Side-chain replacements in an antibody Fv against the repressor YtrA

The target was YtrA, a helix-turn-helix transcriptional repressor from Vibrionaceae. The site considered here lay in the middle of the sequence shown, across helical segments and adjoining loops.

Target sequence: MKIVIDPQDPSPKFKQLMTQIQRKIVAGTLIPGEKLTSVRKLAVELNINPMTISRCYQSMEEDGWLERKRGVGMIVARQGLQGRMENRFEFIEPRLKALIDDAREVGYSKSEVMALVMQYWED

Starting Fv: VH: QVQLVQSGAEVKKPGASVKVSCKASGYNFLASIINWMRQAPGQGLEWMGWILVADEETKYADKFQGRVTFTLDTSISTAYMELSRLRSDDTAVYYCARNTLKSSQLDYWGQGTLVTVSS VL: DVVMTQSPLSLPVTLGQPASISCRSSQSVLYAKRRNDLHWYLQKPGQSPQLLIYKASNRASGVPDRFSGSGSGTDFTLKISRVEAEDVGVYYCMQNLDVPTTFGQGTKLEIK

This is the structural model for those sequences.
């Protein structure tokens, strides 16, 4: 699992870690049932306090992103298709609402936002 | 208000096909999944599959694989279920129901369509 | 496949008395620490099913507070604190965590 903590980013290390793991799960580079790097090993790799990683993993377990498997450690939560759809929605919904709010504030119409979405979806 | 309205009752002979419609209103049809269930007389509910409206991805229960097809006409917010090679044990009330992209419960159901298969 | 088993299958109840319906799944429907993909439906005579309880314990909009759901993992309960005449019908539990989506056999509630 490749994680990069940026000391110059004003976001807390806890949030940087959580967001990156969530993105990997949503993108499918971490798949359901896949084991995450252990707290101890990741703390060494990233040179950060293991408590930060432990708190991140625990918070993500409570929110349904991860689960603890006895004898294995922390894994990506095993989900049916419907449960995976729910996780994707929970990740994207606040970002989508923020985009819409910002677009309205600066004067974009719905039609203009839709046109930009179509243009940028493909790059 | 969310509503799902299904097509009327049908009587078919064995070997025929039936196509049941489910017209949605009162919500963003594209942001939903349409599930199909059936209920034989005096029996419980049986899931047949679903269609993800936004991209037309389908999942069929193994029992119906090869006999059932789900389609859409998004211009009229309508889902269709077609069941082919009908047998007498396909006699049932057929239901559509939706879940949203947000949550997995089937929060709104159509009124049901009775399909009777007899010779 | 996740098998959903309801108990009892027939439930005669005196009007105004409490009722309780059990649902057990062959596999856990818990997909996070507190999230259970377990839902309850009521099918009144001659009607389509209607959502009663979602995610084990949340009442759907318009559902009276005499209905409550509880349980986690594999064992779930629907309770009616005081049965009314309009509560007659068949109650189904459903899991939608794993494909195929599966229902319990149904519990027929009747006023005796």
């Amino acid at each position: 699992m490749k994680i990069v903590i940026d000391p110059q980013d004003p976001s807390p290390k806890f949030k940087q870690l959580m967001t990156q793991i969530q993105r990997k799960i949503v993108a499918g580079t971490l798949i359901p049932g896949e084991k995450l790097t252990s707290v101890r090993k990741l703390a060494v790799e990233l040179n950060i306090n293991p408590m930060t990683i432990s708190r991140c993993y625990q918070s993500m377990e409570e929110d349904g992103w991860l689960e603890r498997k006895r004898g294995v450690g922390m894994i990506v939560a095993r989900q049916g298709l419907q449960g995976r759809m729910e996780n994707r929605f929970e990740f994207i919904e606040p970002r989508l609402k923020a985009l819409i709010d910002d677009a309205r504030e600066v004067g974009y119409s719905k039609s203009e936002v839709m046109a930009l979405v179509m243009q940028y979806w493909e790059d | 208000q969310v509503q799902l309205v299904q097509s009327g009752a049908e009587v078919k002979k064995p070997g025929a096909s039936v196509k049941v419609s489910c017209k949605a209103s009162g919500y963003n049809f594209l942001a939903s999944i349409i599930n199909w269930m059936r209920q034989a007389p005096g029996q419980g509910l049986e899931w047949m599959g679903w269609i993800l409206v936004a991209d037309e991805e389908t999942k069929y229960a193994d029992k119906f694989q090869g006999r059932v097809t789900f389609t859409l006409d998004t211009s009229i917010s309508t889902a269709y279920m077609e069941l082919s090679r009908l047998r007498s044990d396909d006699t049932a009330v057929y239901y559509c129901a939706r879940n949203t992209l947000k949550s997995s419960q089937l929060d709104y159901w159509g009124q049901g369509t009775l399909v009777t298969v007899s010779s | 496949d996740v098998v959903m088993t309801q108990s009892p299958l027939s439930l005669p109840v005196t009007l105004g008395q409490p009722a309780s319906i059990s649902c057990r799944s062959s596999q856990s429907v818990l997909y996070a620490k507190r999230r259970n993909d377990l839902h309850w439906y009521l099918q009144k005579p001659g009607q389509s099913p209607q959502l009663l309880i979602y995610k084990a314990s949340n009442r759907a909009s318009g559902v009276p507070d005499r209905f409550s759901g509880s349980g986690s993992g594999t064992d779930f309960t629907l309770k009616i604190s005081r049965v009314e005449a309009e509560d007659v019908g068949v109650y189904y539990c459903m899991q939608n965590l794993d494909v195929p989506t599966t229902f319990g056999q149904g519990t027929k509630l009747e006023i005796k």

All structures and binding outcomes below were computed, not measured. Binder residues carry the prefix HC (heavy chain) or LC (light chain), and residues without one belong to the target. Numbering is sequential along each chain and follows no antibody scheme. Each trial was built on and compared with the baseline, the best design up to that point.

In trial 1, with HC p.Trp50Tyr installed in CDR-H2, the Fv was predicted to be an equivalent binder. One aromatic side chain replaced a larger one, but neither this variant nor the starting Fv could be placed reliably on the target, so no contacts could be compared. Ties left the baseline unchanged throughout.

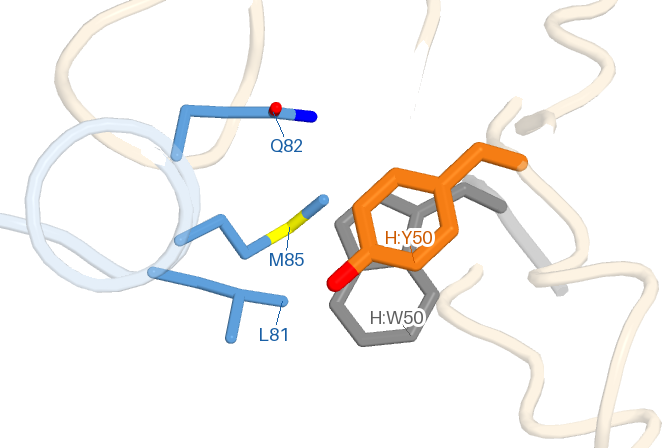
HC p.Trp50Tyr, with the old side chain in gray, the new one in orange, and target Leu81, Gln82 and Met85 in blue. Dashes in these pictures mark polar contacts in a single prediction; the text counts only contacts that most of the models share.

By the model's reckoning, the HC p.Leu52Val variant of trial 2 was as good a binder as the baseline. The replacement shortened a hydrophobic side chain in CDR-H2 and left the binding geometry uncertain.

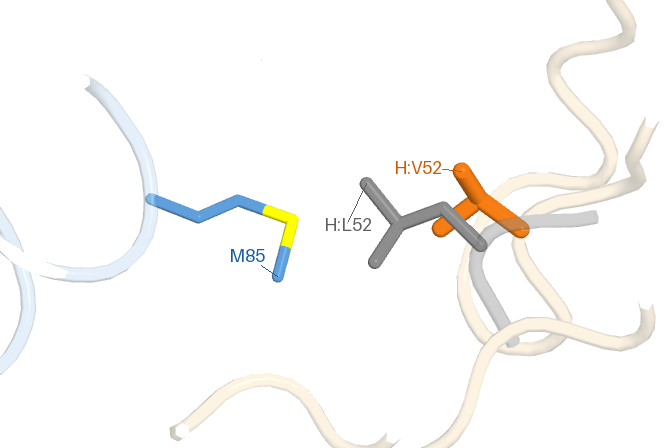
HC p.Leu52Val with target Met85.

In trial 3, HC p.Ile33Tyr in CDR-H1 likely tied with the baseline on binding. Adding a ring and a hydroxyl still produced no dependable model of the complex.

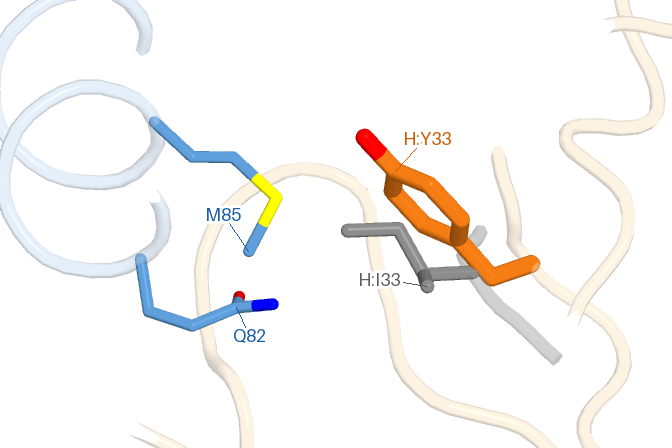
HC p.Ile33Tyr with target Gln82 and Met85.

Trial 4 installed LC p.Arg35Lys in CDR-L1, giving an equivalent binder in the prediction. The positive charge was conserved, and the Fv's placement remained unresolved.

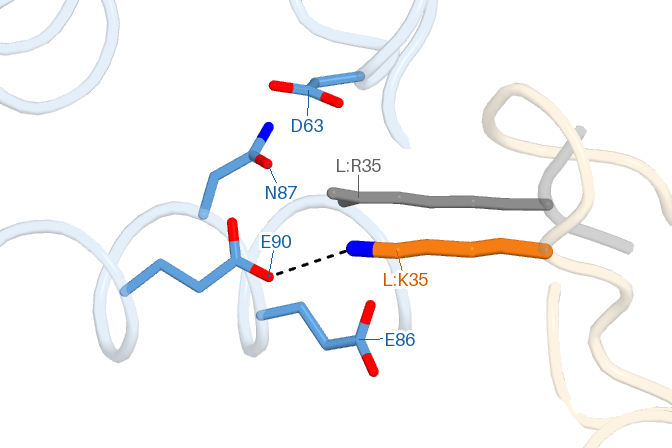
LC p.Arg35Lys with target Asp63, Glu86, Asn87 and Glu90.

Trial 5 combined HC p.Ser103Val with LC p.Tyr31Phe, p.Arg35Asn and p.Asn96Ile, and the model reckoned the variant a weaker binder. Together these removed polar groups from CDR-H3, CDR-L1 and CDR-L3, including a positive charge. No trustworthy structure explained the loss, and the set was dropped.

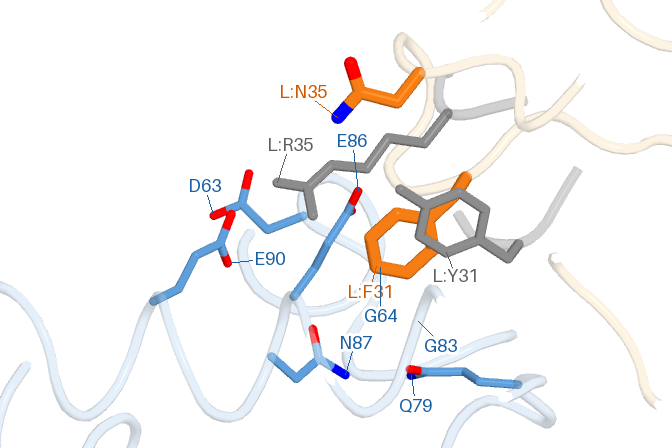
LC p.Tyr31Phe and p.Arg35Asn with target residues including Gln79, Glu86 and Glu90.

In trial 6, LC p.Tyr31Gly likely won on binding against the baseline. The complex could now be modelled with confidence, with LC Gly31 in CDR-L1 just grazing Gly64. Since glycine offered so little contact, the gain probably came from removing an aromatic ring that had hindered the loop's approach. This variant became the baseline.

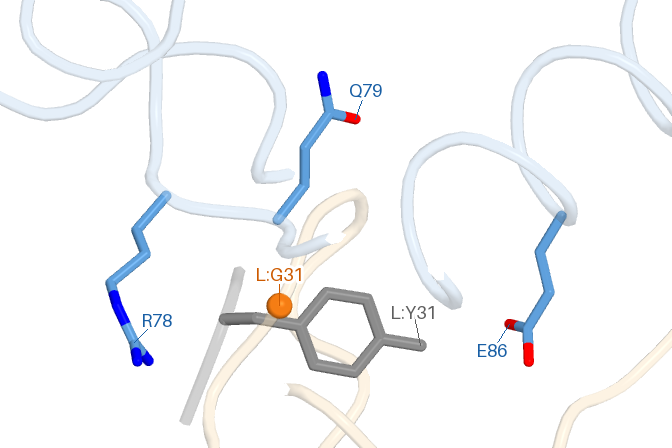
LC p.Tyr31Gly with target Arg78, Gln79 and Glu86.

With LC p.Gly31Gln installed in trial 7, predicted binding was equivalent. The glutamine rested against Gly83 and LC Arg35 gained a salt bridge to Glu86, but LC Lys33 lost its packing with Trp65, as did LC Leu97 with Gln79. The position apparently tolerated a flexible side chain, with gains and losses cancelling. Glycine stayed.

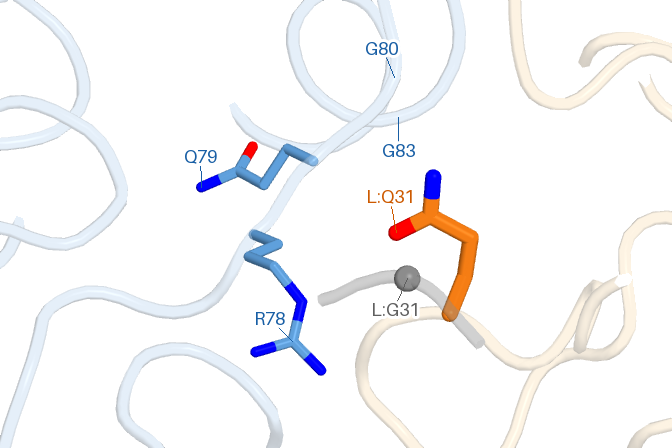
LC p.Gly31Gln with target Arg78, Gln79, Gly80 and Gly83.

By the model's reckoning, trial 8's LC p.Asp37Phe variant was a far stronger binder. The CDR-L1 aspartate had sat close to Glu86, one negative charge facing another. Phenylalanine instead lay against Gln82, Gly83 and Glu86, and LC Arg35 formed a salt bridge with Glu86. LC Leu97 shifted from Gln79 to Gly80 and gained a main-chain hydrogen bond with Gln82, although LC Asn96 lost its packing there. The replacement probably both relieved repulsion and covered the helix surface that Gly83, lacking a side chain, left open. It was carried forward.

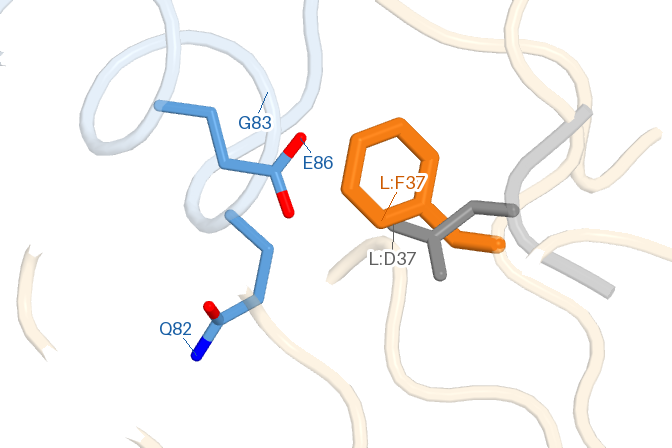
LC p.Asp37Phe with target Gln82, Gly83 and Glu86.

In trial 9, HC p.Asn99Phe, p.Lys102Asn and p.Ser104Asp, together with LC p.Arg34Thr, likely lost heavily on binding. In the baseline's CDR-H3, HC Asn99 had grazed Gln82, HC Lys102 had leaned on Phe89, and HC Ser104 had hydrogen-bonded to Glu86, while LC Arg34 lay against Glu62 and Asp63. The variant could no longer be positioned reliably and was discarded. Adding an acid and removing basic residues plausibly suited this acidic surface poorly, though no single replacement could be blamed.

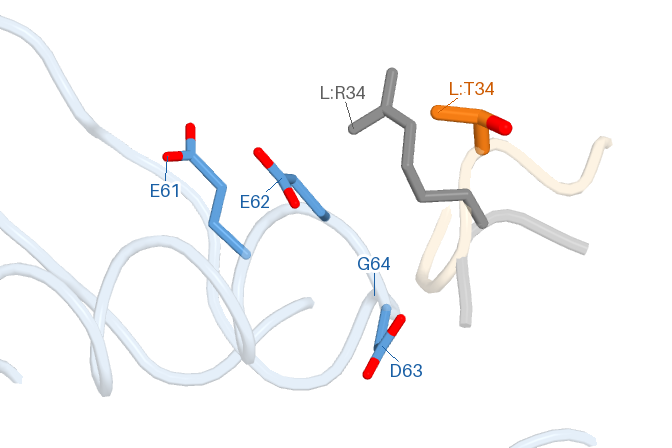
LC p.Arg34Thr with target Glu61, Glu62, Asp63 and Gly64.

With HC p.Ser104Tyr installed in trial 10, the Fv was predicted to be an inferior binder. Tyrosine kept the Gln82 contact and the backbone hydrogen bond to Glu86, and added packing against Met85 and Glu86. However, serine's other hydrogen bond to Glu86 disappeared, as did the contact between HC Ile33 and Met85. A small, well-placed hydroxyl seemed worth more than extra bulk, and serine was retained.

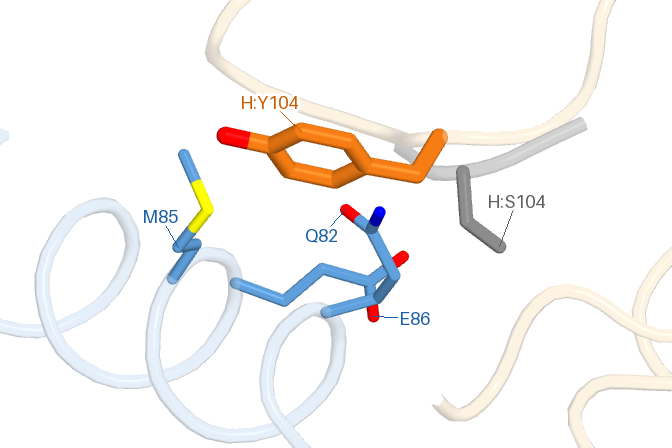
HC p.Ser104Tyr with target Gln82, Met85 and Glu86.

Trial 11 brought HC p.Asn99Leu, p.Leu101Gly, p.Ser103Lys and p.Ser104Thr into CDR-H3, and the model judged the result a far weaker binder. The first three positions had touched the target only lightly, whereas HC Ser104 had engaged Gln82 and Glu86. The variant yielded no credible complex, so an altered loop shape or disturbed bonding to Glu86 remained conjecture. None of the replacements was kept.

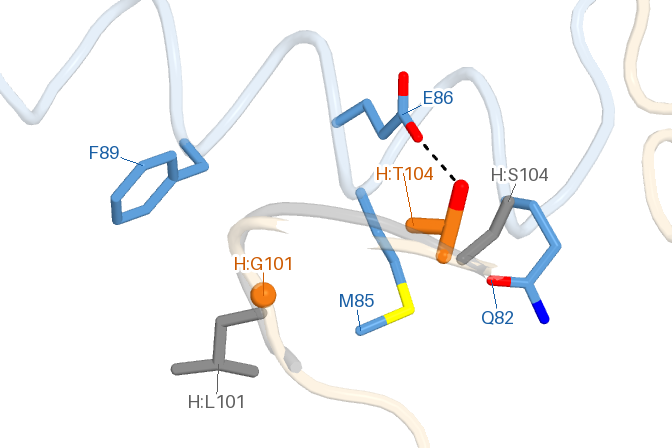
HC p.Ser104Thr and p.Leu101Gly with target Gln82, Met85, Glu86 and Phe89.

In trial 12, HC p.Leu101Pro and p.Ser103Glu with LC p.Leu30Ile and p.Phe37Tyr likely lost on binding. LC Tyr37 preserved the ring's packing and added a hydrogen bond to Glu86, HC Pro101 settled against Phe89, and LC Ile30 stayed peripheral. But LC Leu97 lost its main-chain bonds with Leu81 and Gln82, LC Asp98 lost its packing with Gly80, and HC Glu103 put an acid near Glu86. Those costs may have outweighed the new contacts, though the cause was not isolated. The baseline stood.

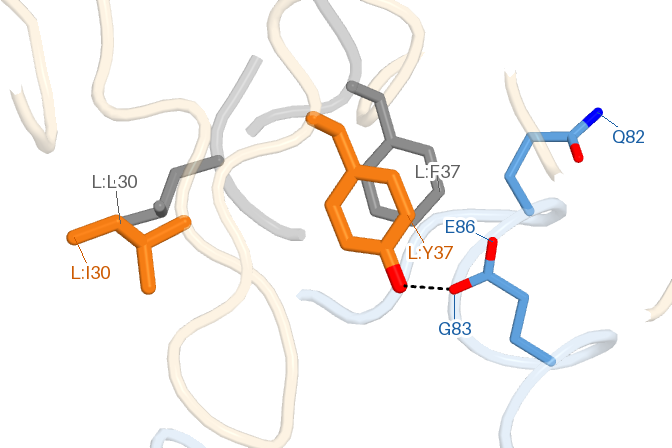
LC p.Phe37Tyr and p.Leu30Ile with target Gln82, Gly83 and Glu86.

Trial 13 installed LC p.Ala32Gly, for an equivalent binder by computation. Alanine had skimmed Arg78, Gln79 and Asn87, whereas glycine skimmed Asp63, Gly64, Trp65 and Gln79. Even with a new hydrogen bond from LC Arg35 to Asn87, this exchange of marginal contacts brought no evident benefit, and alanine remained.

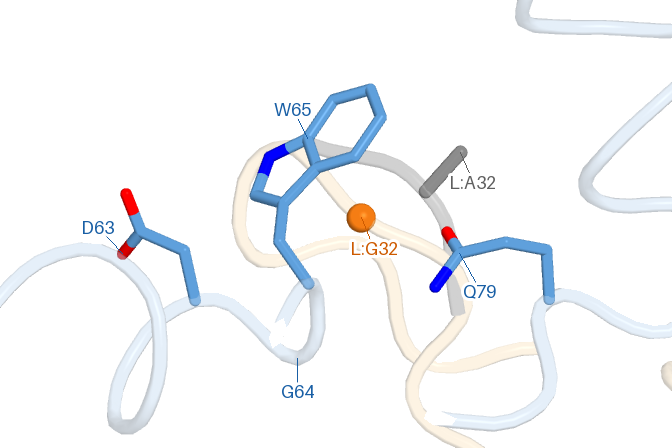
LC p.Ala32Gly with target Asp63, Gly64, Trp65 and Gln79, the old binder superimposed on the new pose.

By the model's reckoning, LC p.Leu30Trp in trial 14 bound as well as the baseline. Both side chains only brushed Arg78, suggesting that this CDR-L1 position offered a large ring little to cover.

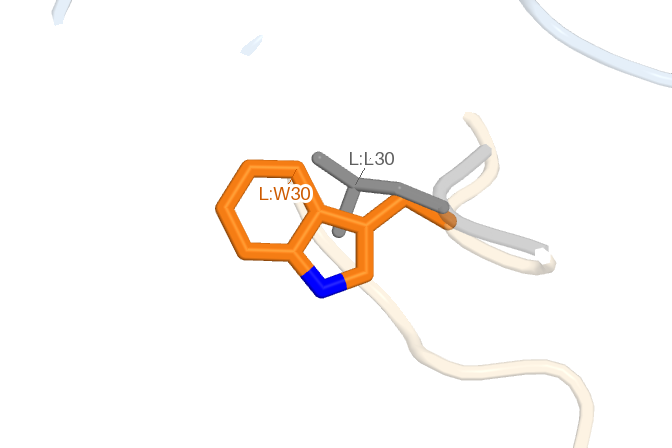
LC p.Leu30Trp, with no target residue near enough to draw.

In trial 15, HC p.Ser103Tyr likely tied on binding. Like serine, tyrosine made only glancing contact with Glu86. The same replacement had been costly next door at HC Ser104, presumably because that serine had a hydrogen bond to lose.

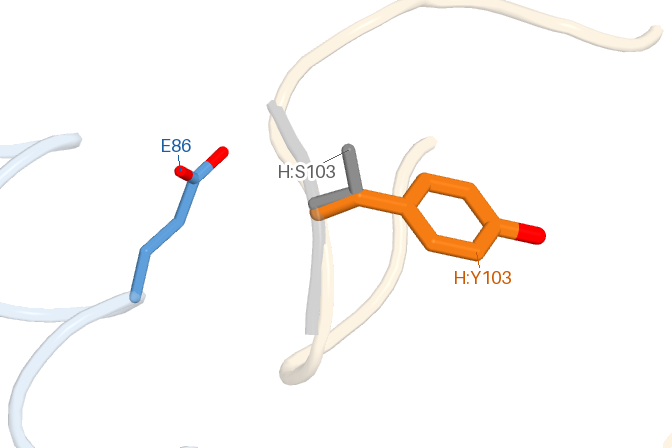
HC p.Ser103Tyr with target Glu86.

With LC p.Gly31Ala, p.Lys33Arg, p.Arg35Lys and p.Leu97Phe installed in trial 16, the Fv was predicted to be a far superior binder. LC Ala31 nestled against Gln79, which glycine had scarcely reached. LC Arg33 kept the Trp65 packing and Glu90 salt bridge and added a main-chain hydrogen bond with Asp63. LC Lys35 kept the salt bridges to Glu86 and Glu90 and also bonded to Asn87. In CDR-L3, LC Phe97 extended its packing from Gly80 to Arg78 and Gln79 while preserving its main-chain bonds.

Elsewhere, HC Lys102 paired with Glu93, LC Gln27 hydrogen-bonded to Arg78, and LC Ala32 met Trp65. The salt bridge from LC Asp98 to Arg78 was lost, along with the packing of HC Ile33 on Met85 and LC Arg34 on Asp63. A closer fit around the target's loops may explain the gain, but credit belonged to the set, since only LC p.Arg35Lys had been tried alone, tying on the starting Fv. All four entered the baseline.

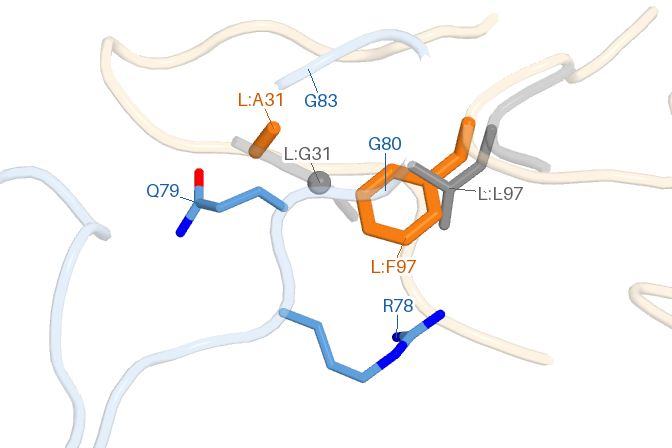
LC p.Leu97Phe and p.Gly31Ala with target Arg78, Gln79, Gly80 and Gly83.

The model reckoned trial 17's LC p.Gln27Trp variant as good a binder as the baseline. The hydrogen bond from this CDR-L1 position to Arg78 gave way to a faint contact, suggesting that it had contributed little. Glutamine was kept.

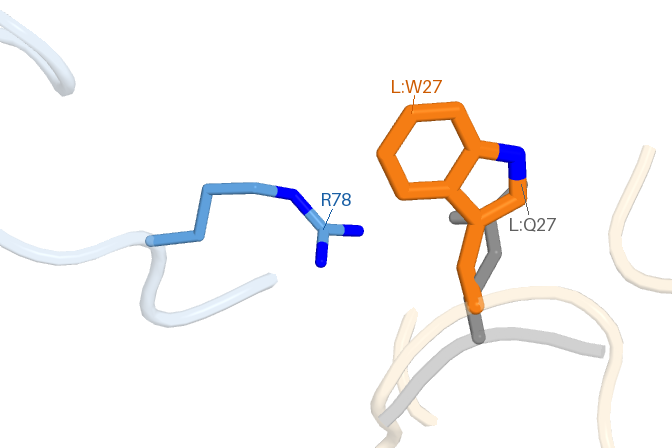
LC p.Gln27Trp with target Arg78.

The best design overall was that of trial 16, predicted to bind far better than the start. It differed from the starting Fv by LC p.Tyr31Ala, p.Lys33Arg, p.Arg35Lys, p.Asp37Phe and p.Leu97Phe.

Final Fv: VH: QVQLVQSGAEVKKPGASVKVSCKASGYNFLASIINWMRQAPGQGLEWMGWILVADEETKYADKFQGRVTFTLDTSISTAYMELSRLRSDDTAVYYCARNTLKSSQLDYWGQGTLVTVSS VL: DVVMTQSPLSLPVTLGQPASISCRSSQSVLAARRKNFLHWYLQKPGQSPQLLIYKASNRASGVPDRFSGSGSGTDFTLKISRVEAEDVGVYYCMQNFDVPTTFGQGTKLEIK

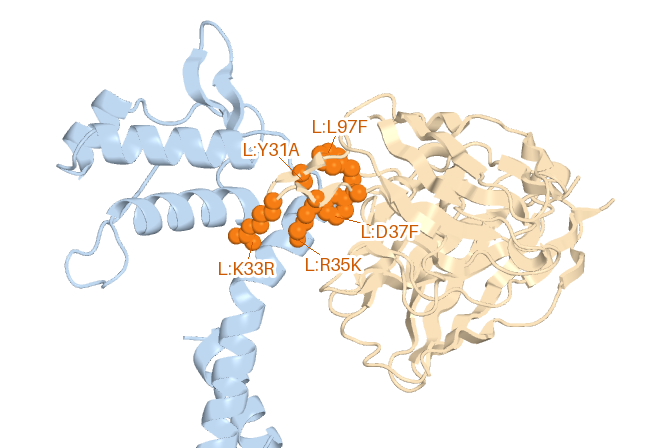
The final complex, with the target in pale blue, the binder in pale orange, and side chains differing from the start as orange spheres.

The predictions favored a binder that met the target's acidic helix with positive charges and hydrogen-bond donors. LC Arg33, LC Lys35, LC Lys55 and HC Lys102 between them paired with Glu86, Glu90 and Glu93, while the small HC Ser104 bonded to Glu86. They also favored phenylalanine at LC 37 over Gln82 and Gly83, and a small or flexible, nonaromatic residue at LC 31. In the best model, LC Phe97 covered Arg78 through Gly80, its backbone bonded to Leu81 and Gln82, and HC Trp50 lay against Leu81.

The predictions disfavored an acid facing Glu86, tyrosine at LC 31 or HC 104, and the combinations that extensively rewrote CDR-H3. Large rings at the fringe, at LC 27, LC 30 or HC 103, offered no predicted advantage.